The target is a DUF3617 family protein from unclassified Alphaproteobacteria.

Target sequence: MRTVFVLVSALLPSVSLADSVRHLSVPERFWGTWAPDTDLCRDHKAIFVVSAKGYVTSQASCTVQWVTETAGAGGSIYSAHMRCSNPDAPDEITEVNRVIVPNDRGELSAGPDFGQLKSYRRCPAN

Starting nanobody, numbered sequentially along the chain: QVQLVESGGGSVQAGGSLRLSCVASGDASIIKEVGWFRQAPGKEREGVAALFIGIDVTYYADSVKGRFTVSLDNAKNTVYLQMNSLKPEDTALYYCAAMRFRRPYDFDEKDYKYWGQGTQVTVSA

Modelled complex:
Amino acid sequence: MRTVFVLVSALLPSVSLADSVRHLSVPERFWGTWAPDTDLCRDHKAIFVVSAKGYVTSQASCTVQWVTETAGAGGSIYSAHMRCSNPDAPDEITEVNRVIVPNDRGELSAGPDFGQLKSYRRCPAN
Amino acid sequence: QVQLVESGGGSVQAGGSLRLSCVASGDASIIKEVGWFRQAPGKEREGVAALFIGIDVTYYADSVKGRFTVSLDNAKNTVYLQMNSLKPEDTALYYCAAMRFRRPYDFDEKDYKYWGQGTQVTVSA
Repeated sequence: MRTVFVLVSALLPSVSLADSVRHLSVPERFWGTWAPDTDLCRDHKAIFVVSAKGYVTSQASCTVQWVTETAGAGGSIYSAHMRCSNPDAPDEITEVNRVIVPNDRGELSAGPDFGQLKSYRRCPAN
Repeated sequence: QVQLVESGGGSVQAGGSLRLSCVASGDASIIKEVGWFRQAPGKEREGVAALFIGIDVTYYADSVKGRFTVSLDNAKNTVYLQMNSLKPEDTALYYCAAMRFRRPYDFDEKDYKYWGQGTQVTVSA
């Protein structure tokens, strides 16, 4: 009696990188000053500043290395890869990712991952 | 350590222009923000303008917005303050200062660890 072992190699689908675009700087649509509410736009502790290479809050000073744009159901999702320091230890650099999801009302949602997004409004230019 | 030296101060009539320079020497690579401060006689020192090094962001006090411009020449380790449409109330001792961090739109002097000696600007009516 010959037992035939059939090895079923489960071909794990090669997880290709999803269709994505790498930006070497923050897209211009995000540049500006942002706050949780527009009446906080003069509160230095509540605002953050976004530029081509910068993402700066009162608690973290970040230089943006690249931004990955990925298609999502409601539009593009952005992931900013950054090198950050904090005021208590300015020589300690950490690598940080931040998810950014824009909407068509000039607002954005941002957070450490897609499950922890908070809403922000653009502050008036000045 | 970092050393900061201001220059370019002087006397001008109202409506005139001056450009101040702040030259950084020593370990200038650790500097992430440079600010300009001024102190008029009998007044507290106040923030005027600031620049985030390496990420091209600037900000200004309301009293100088539209008249003053801060800029950087990386090759010379020099930050400039271009002052246009000068007024008598701009008369002050001007300081450049630097910190090893960046703070959005916050002229808190305690954050600035390195200071120049100052350069005098006098604007006559």

Every structure and binding effect described here is a computational prediction, not a measurement.

The first round makes three edits to the binder: V57L and Y59R in CDR2, and R102Q in CDR3. V57 rests against target V49, Y59 has no lasting contact, and R102 lies against target V56 and S61, hydrogen bonding to the serine. Carrying these edits, the modelled complex appears more stable than the starting one, and all three are kept. L57 reaches target S51 as well as V49, R59 grazes target T33 and V49, and Q102 retains the hydrogen bond. Elsewhere, binder Y105 leaves target T33 and settles against target H44, while binder F52 loses target V56. The longer leucine may cover the target's strand better, but this round cannot apportion the credit.

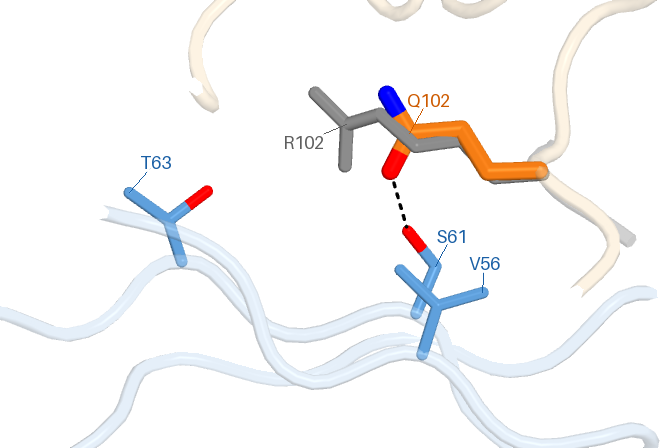
R102Q beside target V56, S61 and T63, with the old side chain in gray, the new one in orange and target residues in blue. These views use one predicted model apiece and draw its polar contacts as dashes; a bond that most other predictions lack is treated as absent in the text.

Round two tries F52N, at a CDR2 position that now has no lasting contact with the target. The edit seems to hurt predicted binding severely. N52 makes no steady contact either, but binder I55 loses target T63, and binder P104 loses target F48 and S58. The ring may therefore support the binding loops from within the nanobody.

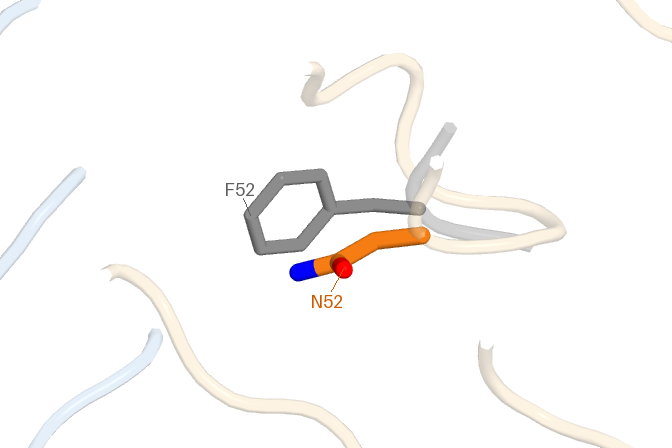
F52N, with no target residue close enough to be drawn.

Round three combines L57F, F101P and Y105Q. In the best design so far, L57 meets target V49 and S51, F101 meets target P87, and Y105 meets target H44. The variant's computed interaction loses much of its strength against that design. No reliable bound arrangement emerges, so new contacts cannot be read. Removing two aromatic rings from CDR3 and constraining its backbone with proline are both plausible causes, as is crowding at position 57.

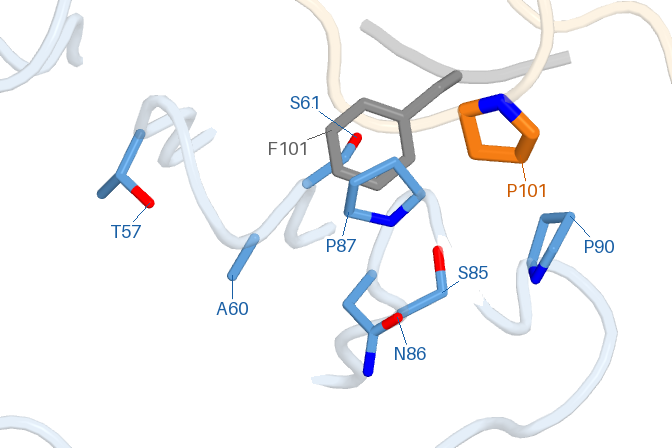
F101P, laid onto the earlier design's pose, with target T57, A60, S61, S85, N86, P87 and P90.

Round four returns to binder F52, still without a steady target partner, and makes F52Y. With this edit applied, binding is predicted to be enhanced, and the tyrosine is carried forward. Y52 also forms no lasting contact, so the contacts do not explain the gain. Together with F52N, the result suggests that an aromatic ring here helps shape the binder.

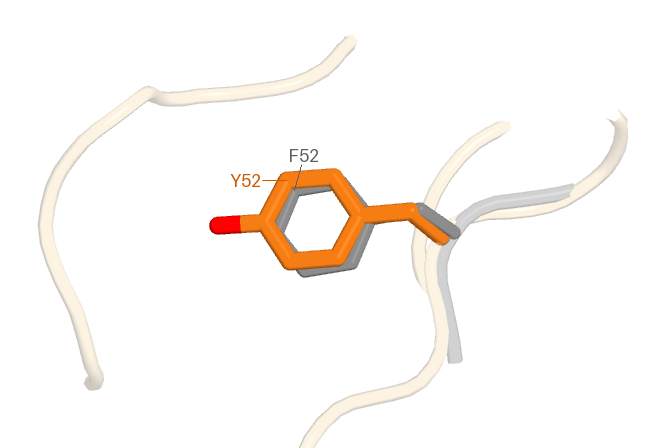
F52Y, with no target residue near enough to appear.

Round five alters CDR3 through F101I, P104E and D106Y. F101 leans on target P87, P104 nestles among target I47, F48, V56, T57 and S58, and D106 brushes target N126. With these edits, the modelled complex appears far less stable than the best design so far, and the binder cannot be placed with confidence. Putting a charge into the proline's largely nonpolar site is a likely cost, although that edit is not tested alone.

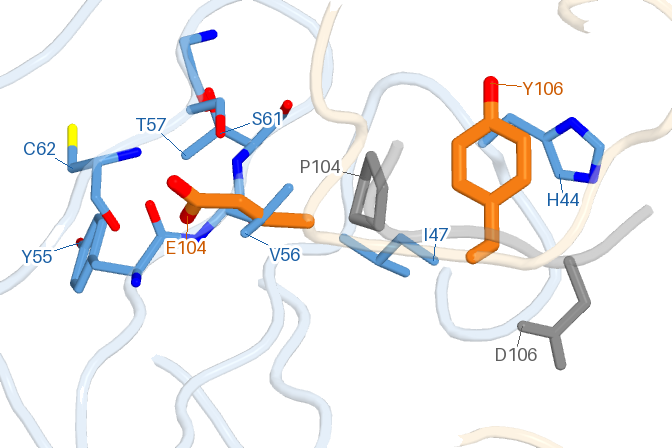
P104E and D106Y, laid onto the earlier design's pose, with target residues including H44, I47, V56 and T57.

Round six makes the single edit L57Q, replacing the binder side chain that covers target V49 and S51. This seems to hurt predicted binding greatly, leaving no dependable pose. Glutamine is close to leucine in size but ends in a polar amide, so the surface around target V49 probably calls for a hydrophobic partner.

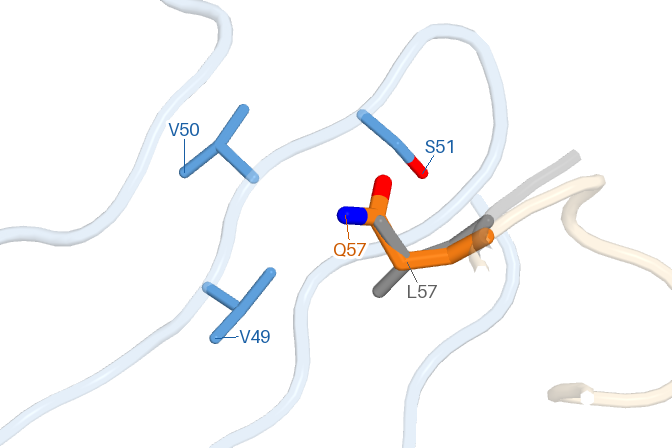
L57Q beside target V49, V50 and S51.

Round seven brings together D56W, R59Y and F101I. D56 lightly touches target S51, A52 and K53, R59 skims target T33 and V49, and F101 sits against target P87. The computed interaction is much weaker than that of the best design so far, and its geometry is uncertain. Tryptophan may be too bulky, or the aspartate's charge may be missed near target K53, but either of the other edits could be responsible.

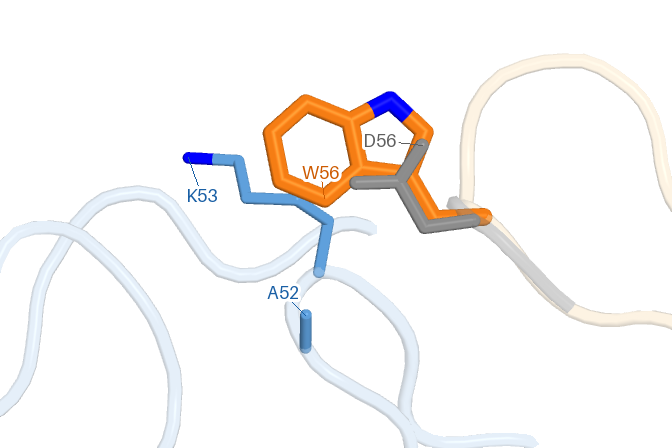
D56W beside target A52 and K53.

Round eight tests R100K, Y105G and D106F. R100 forms a salt bridge with target D91, Y105 rests on target H44, and D106 just reaches target N126. With these edits applied, binding is expected to be reduced. K100 loses the salt bridge and only grazes target P90, while G105 makes faint contact with target H44, I47 and V49. F106 lies against target N126 and gains a backbone hydrogen bond to target H44, which apparently does not make up for the lost bridge and ring.

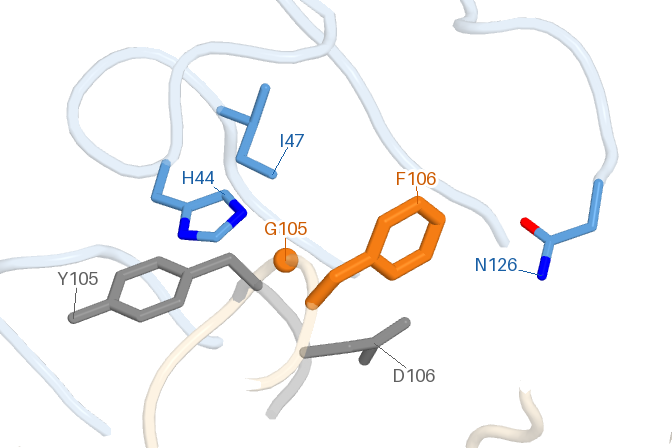
Y105G and D106F with target H44, I47 and N126.

Round nine makes D108T in CDR3, where the aspartate has only glancing contact with target H44. Carrying this edit, the modelled complex appears about as stable as the best design so far, which keeps D108. The threonine touches H44 just as lightly, suggesting that the charge at this peripheral position contributes little.

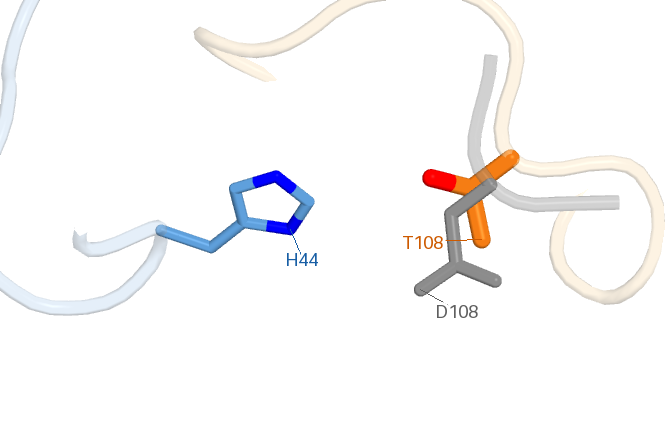
D108T near target H44.

Round ten tries I55T in CDR2. The isoleucine lies against target K53 and G54 and makes a backbone hydrogen bond to target S51. The edit seems to hurt predicted binding badly, and no trustworthy pose remains. Threonine keeps the branched shape but is smaller and more polar, so the nonpolar bulk of isoleucine may be what seats this stretch of backbone against the target.

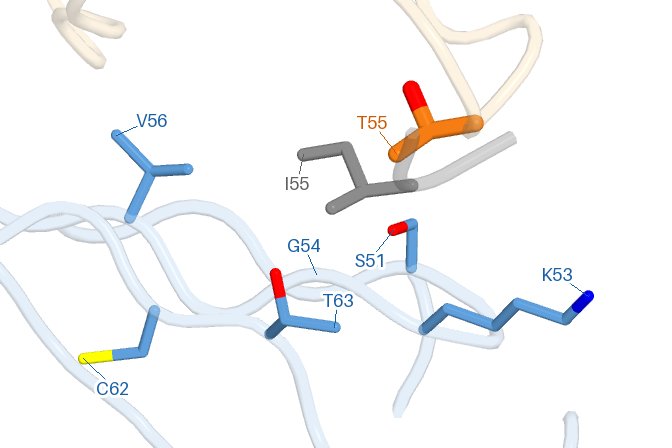
I55T among target S51, K53, G54, V56, C62 and T63.

Round eleven makes Y105N, changing the binder residue that leans on target H44. The variant's computed interaction loses a great deal of strength against the best design so far. N105 scarcely reaches H44, and binder D106 moves against that histidine. Binder K65 and R103 lose their hydrogen bonds to the backbone of target N126 and S58, respectively, and binder P104 loses target F48. That last contact also disappears in round eight, where glycine replaces the tyrosine, so the ring probably helps position the surrounding loop.

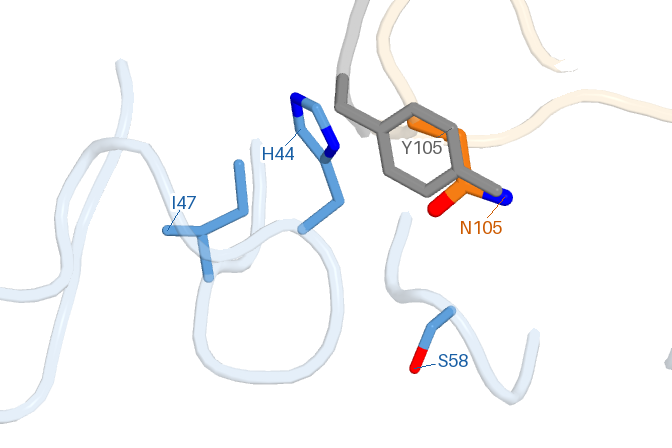
Y105N with target H44, I47 and S58.

Round twelve combines L57Y, R100W and P104V. L57 covers target V49 and S51, R100 pairs with target D91, and P104 fits against target I47, F48 and V56 through S58. With these edits applied, predicted binding is sharply reduced, and the binder finds no well-defined position. Tryptophan cannot form the salt bridge, valine lacks the ring that restrains proline's backbone, and tyrosine may be too large for its site. Their separate costs are unknown.

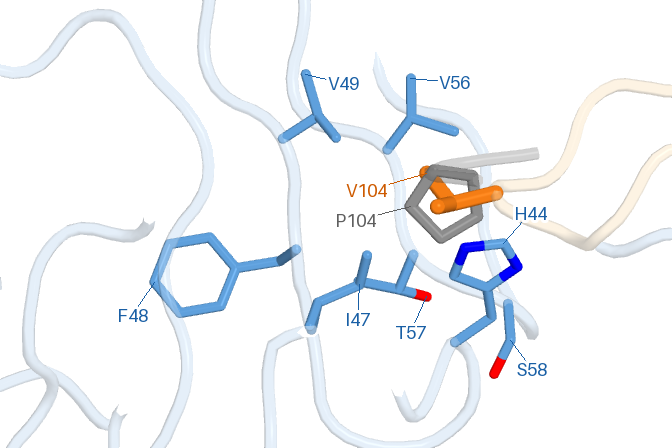
P104V among target H44, I47, F48, V49, V56, T57 and S58.

Round thirteen introduces G54V, R59Y and Y105G. Binder G54 brushes target K53 and T63, R59 grazes target T33 and V49, and Y105 rests against target H44. The modelled complex carrying them appears far less stable than the best design so far, with no reliable arrangement to inspect. Losing the tyrosine ring is a likely contributor, given round eleven. Y105G accompanies a smaller loss in round eight, however, so the edits made alongside it probably matter too.

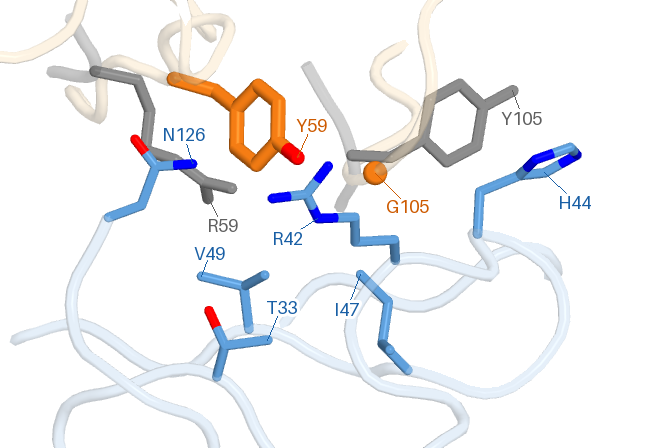
R59Y and Y105G with target T33, R42, H44, I47, V49 and N126.

Round fourteen makes Q102R, restoring the starting residue. At this stage the glutamine touches target V56 and hydrogen bonds to target S61. The reversal seems to hurt predicted binding substantially. Yet R102 keeps both interactions and also presses against S61, while binder R100 gains target P90 and binder R103 gains target P87. The contacts thus leave the loss unexplained, but the isolated edit shows that the smaller, neutral glutamine is favored in this background.

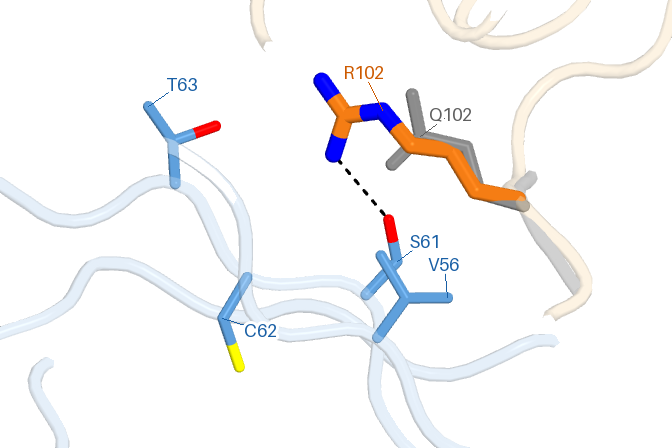
Q102R beside target V56, S61, C62 and T63.

Round fifteen tries D106L, where the binder's aspartate only skims target N126. The variant's computed interaction gains strength over the best design so far, and the edit is kept. L106 now sits against N126, although binder K65 loses its hydrogen bond to that residue's backbone. An uncharged side chain may settle more easily than a carboxylate beside the end of the target chain.

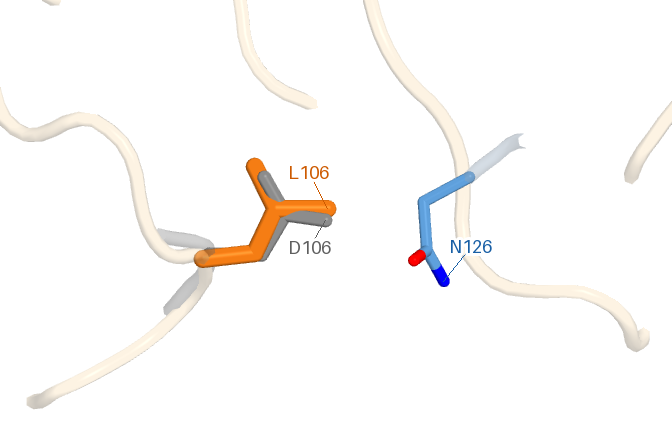
D106L beside target N126.

The best design overall carries F52Y, V57L, Y59R, R102Q and D106L. It is predicted to bind far better than the starting nanobody, and its interface is modelled with confidence.

Final sequence: QVQLVESGGGSVQAGGSLRLSCVASGDASIIKEVGWFRQAPGKEREGVAALYIGIDLTRYADSVKGRFTVSLDNAKNTVYLQMNSLKPEDTALYYCAAMRFQRPYLFDEKDYKYWGQGTQVTVSA

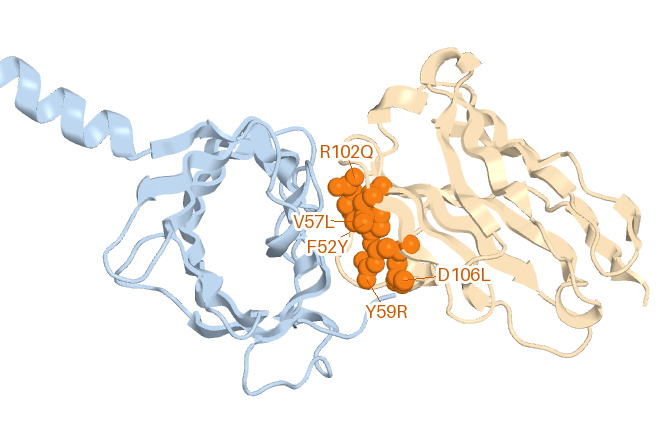
The whole final complex, with the target in pale blue, the binder in pale orange and the side chains that differ from the start as orange spheres.

Against this target, the predictions favor aliphatic side chains in CDR2, with I55 against target K53 and G54 and L57 against target V49 and S51. They also favor an aromatic residue at binder position 52, preferably tyrosine, despite its lack of steady contact. In CDR3, they favor P104 in the patch around target I47 and V56, the Y105 ring on target H44, neutral Q102 hydrogen bonding to target S61, and leucine over aspartate at position 106, beside target N126.

The favored design also keeps the R100 salt bridge to target D91, F101 on target P87, and hydrogen bonds from R103 and framework K65 to the backbone of target S58 and A125, though none of these is tested alone. The edits to avoid are polar replacements at binder positions 55 and 57, loss of the ring at 52 or 105, and arginine at 102, where added contacts do not bring better predicted binding.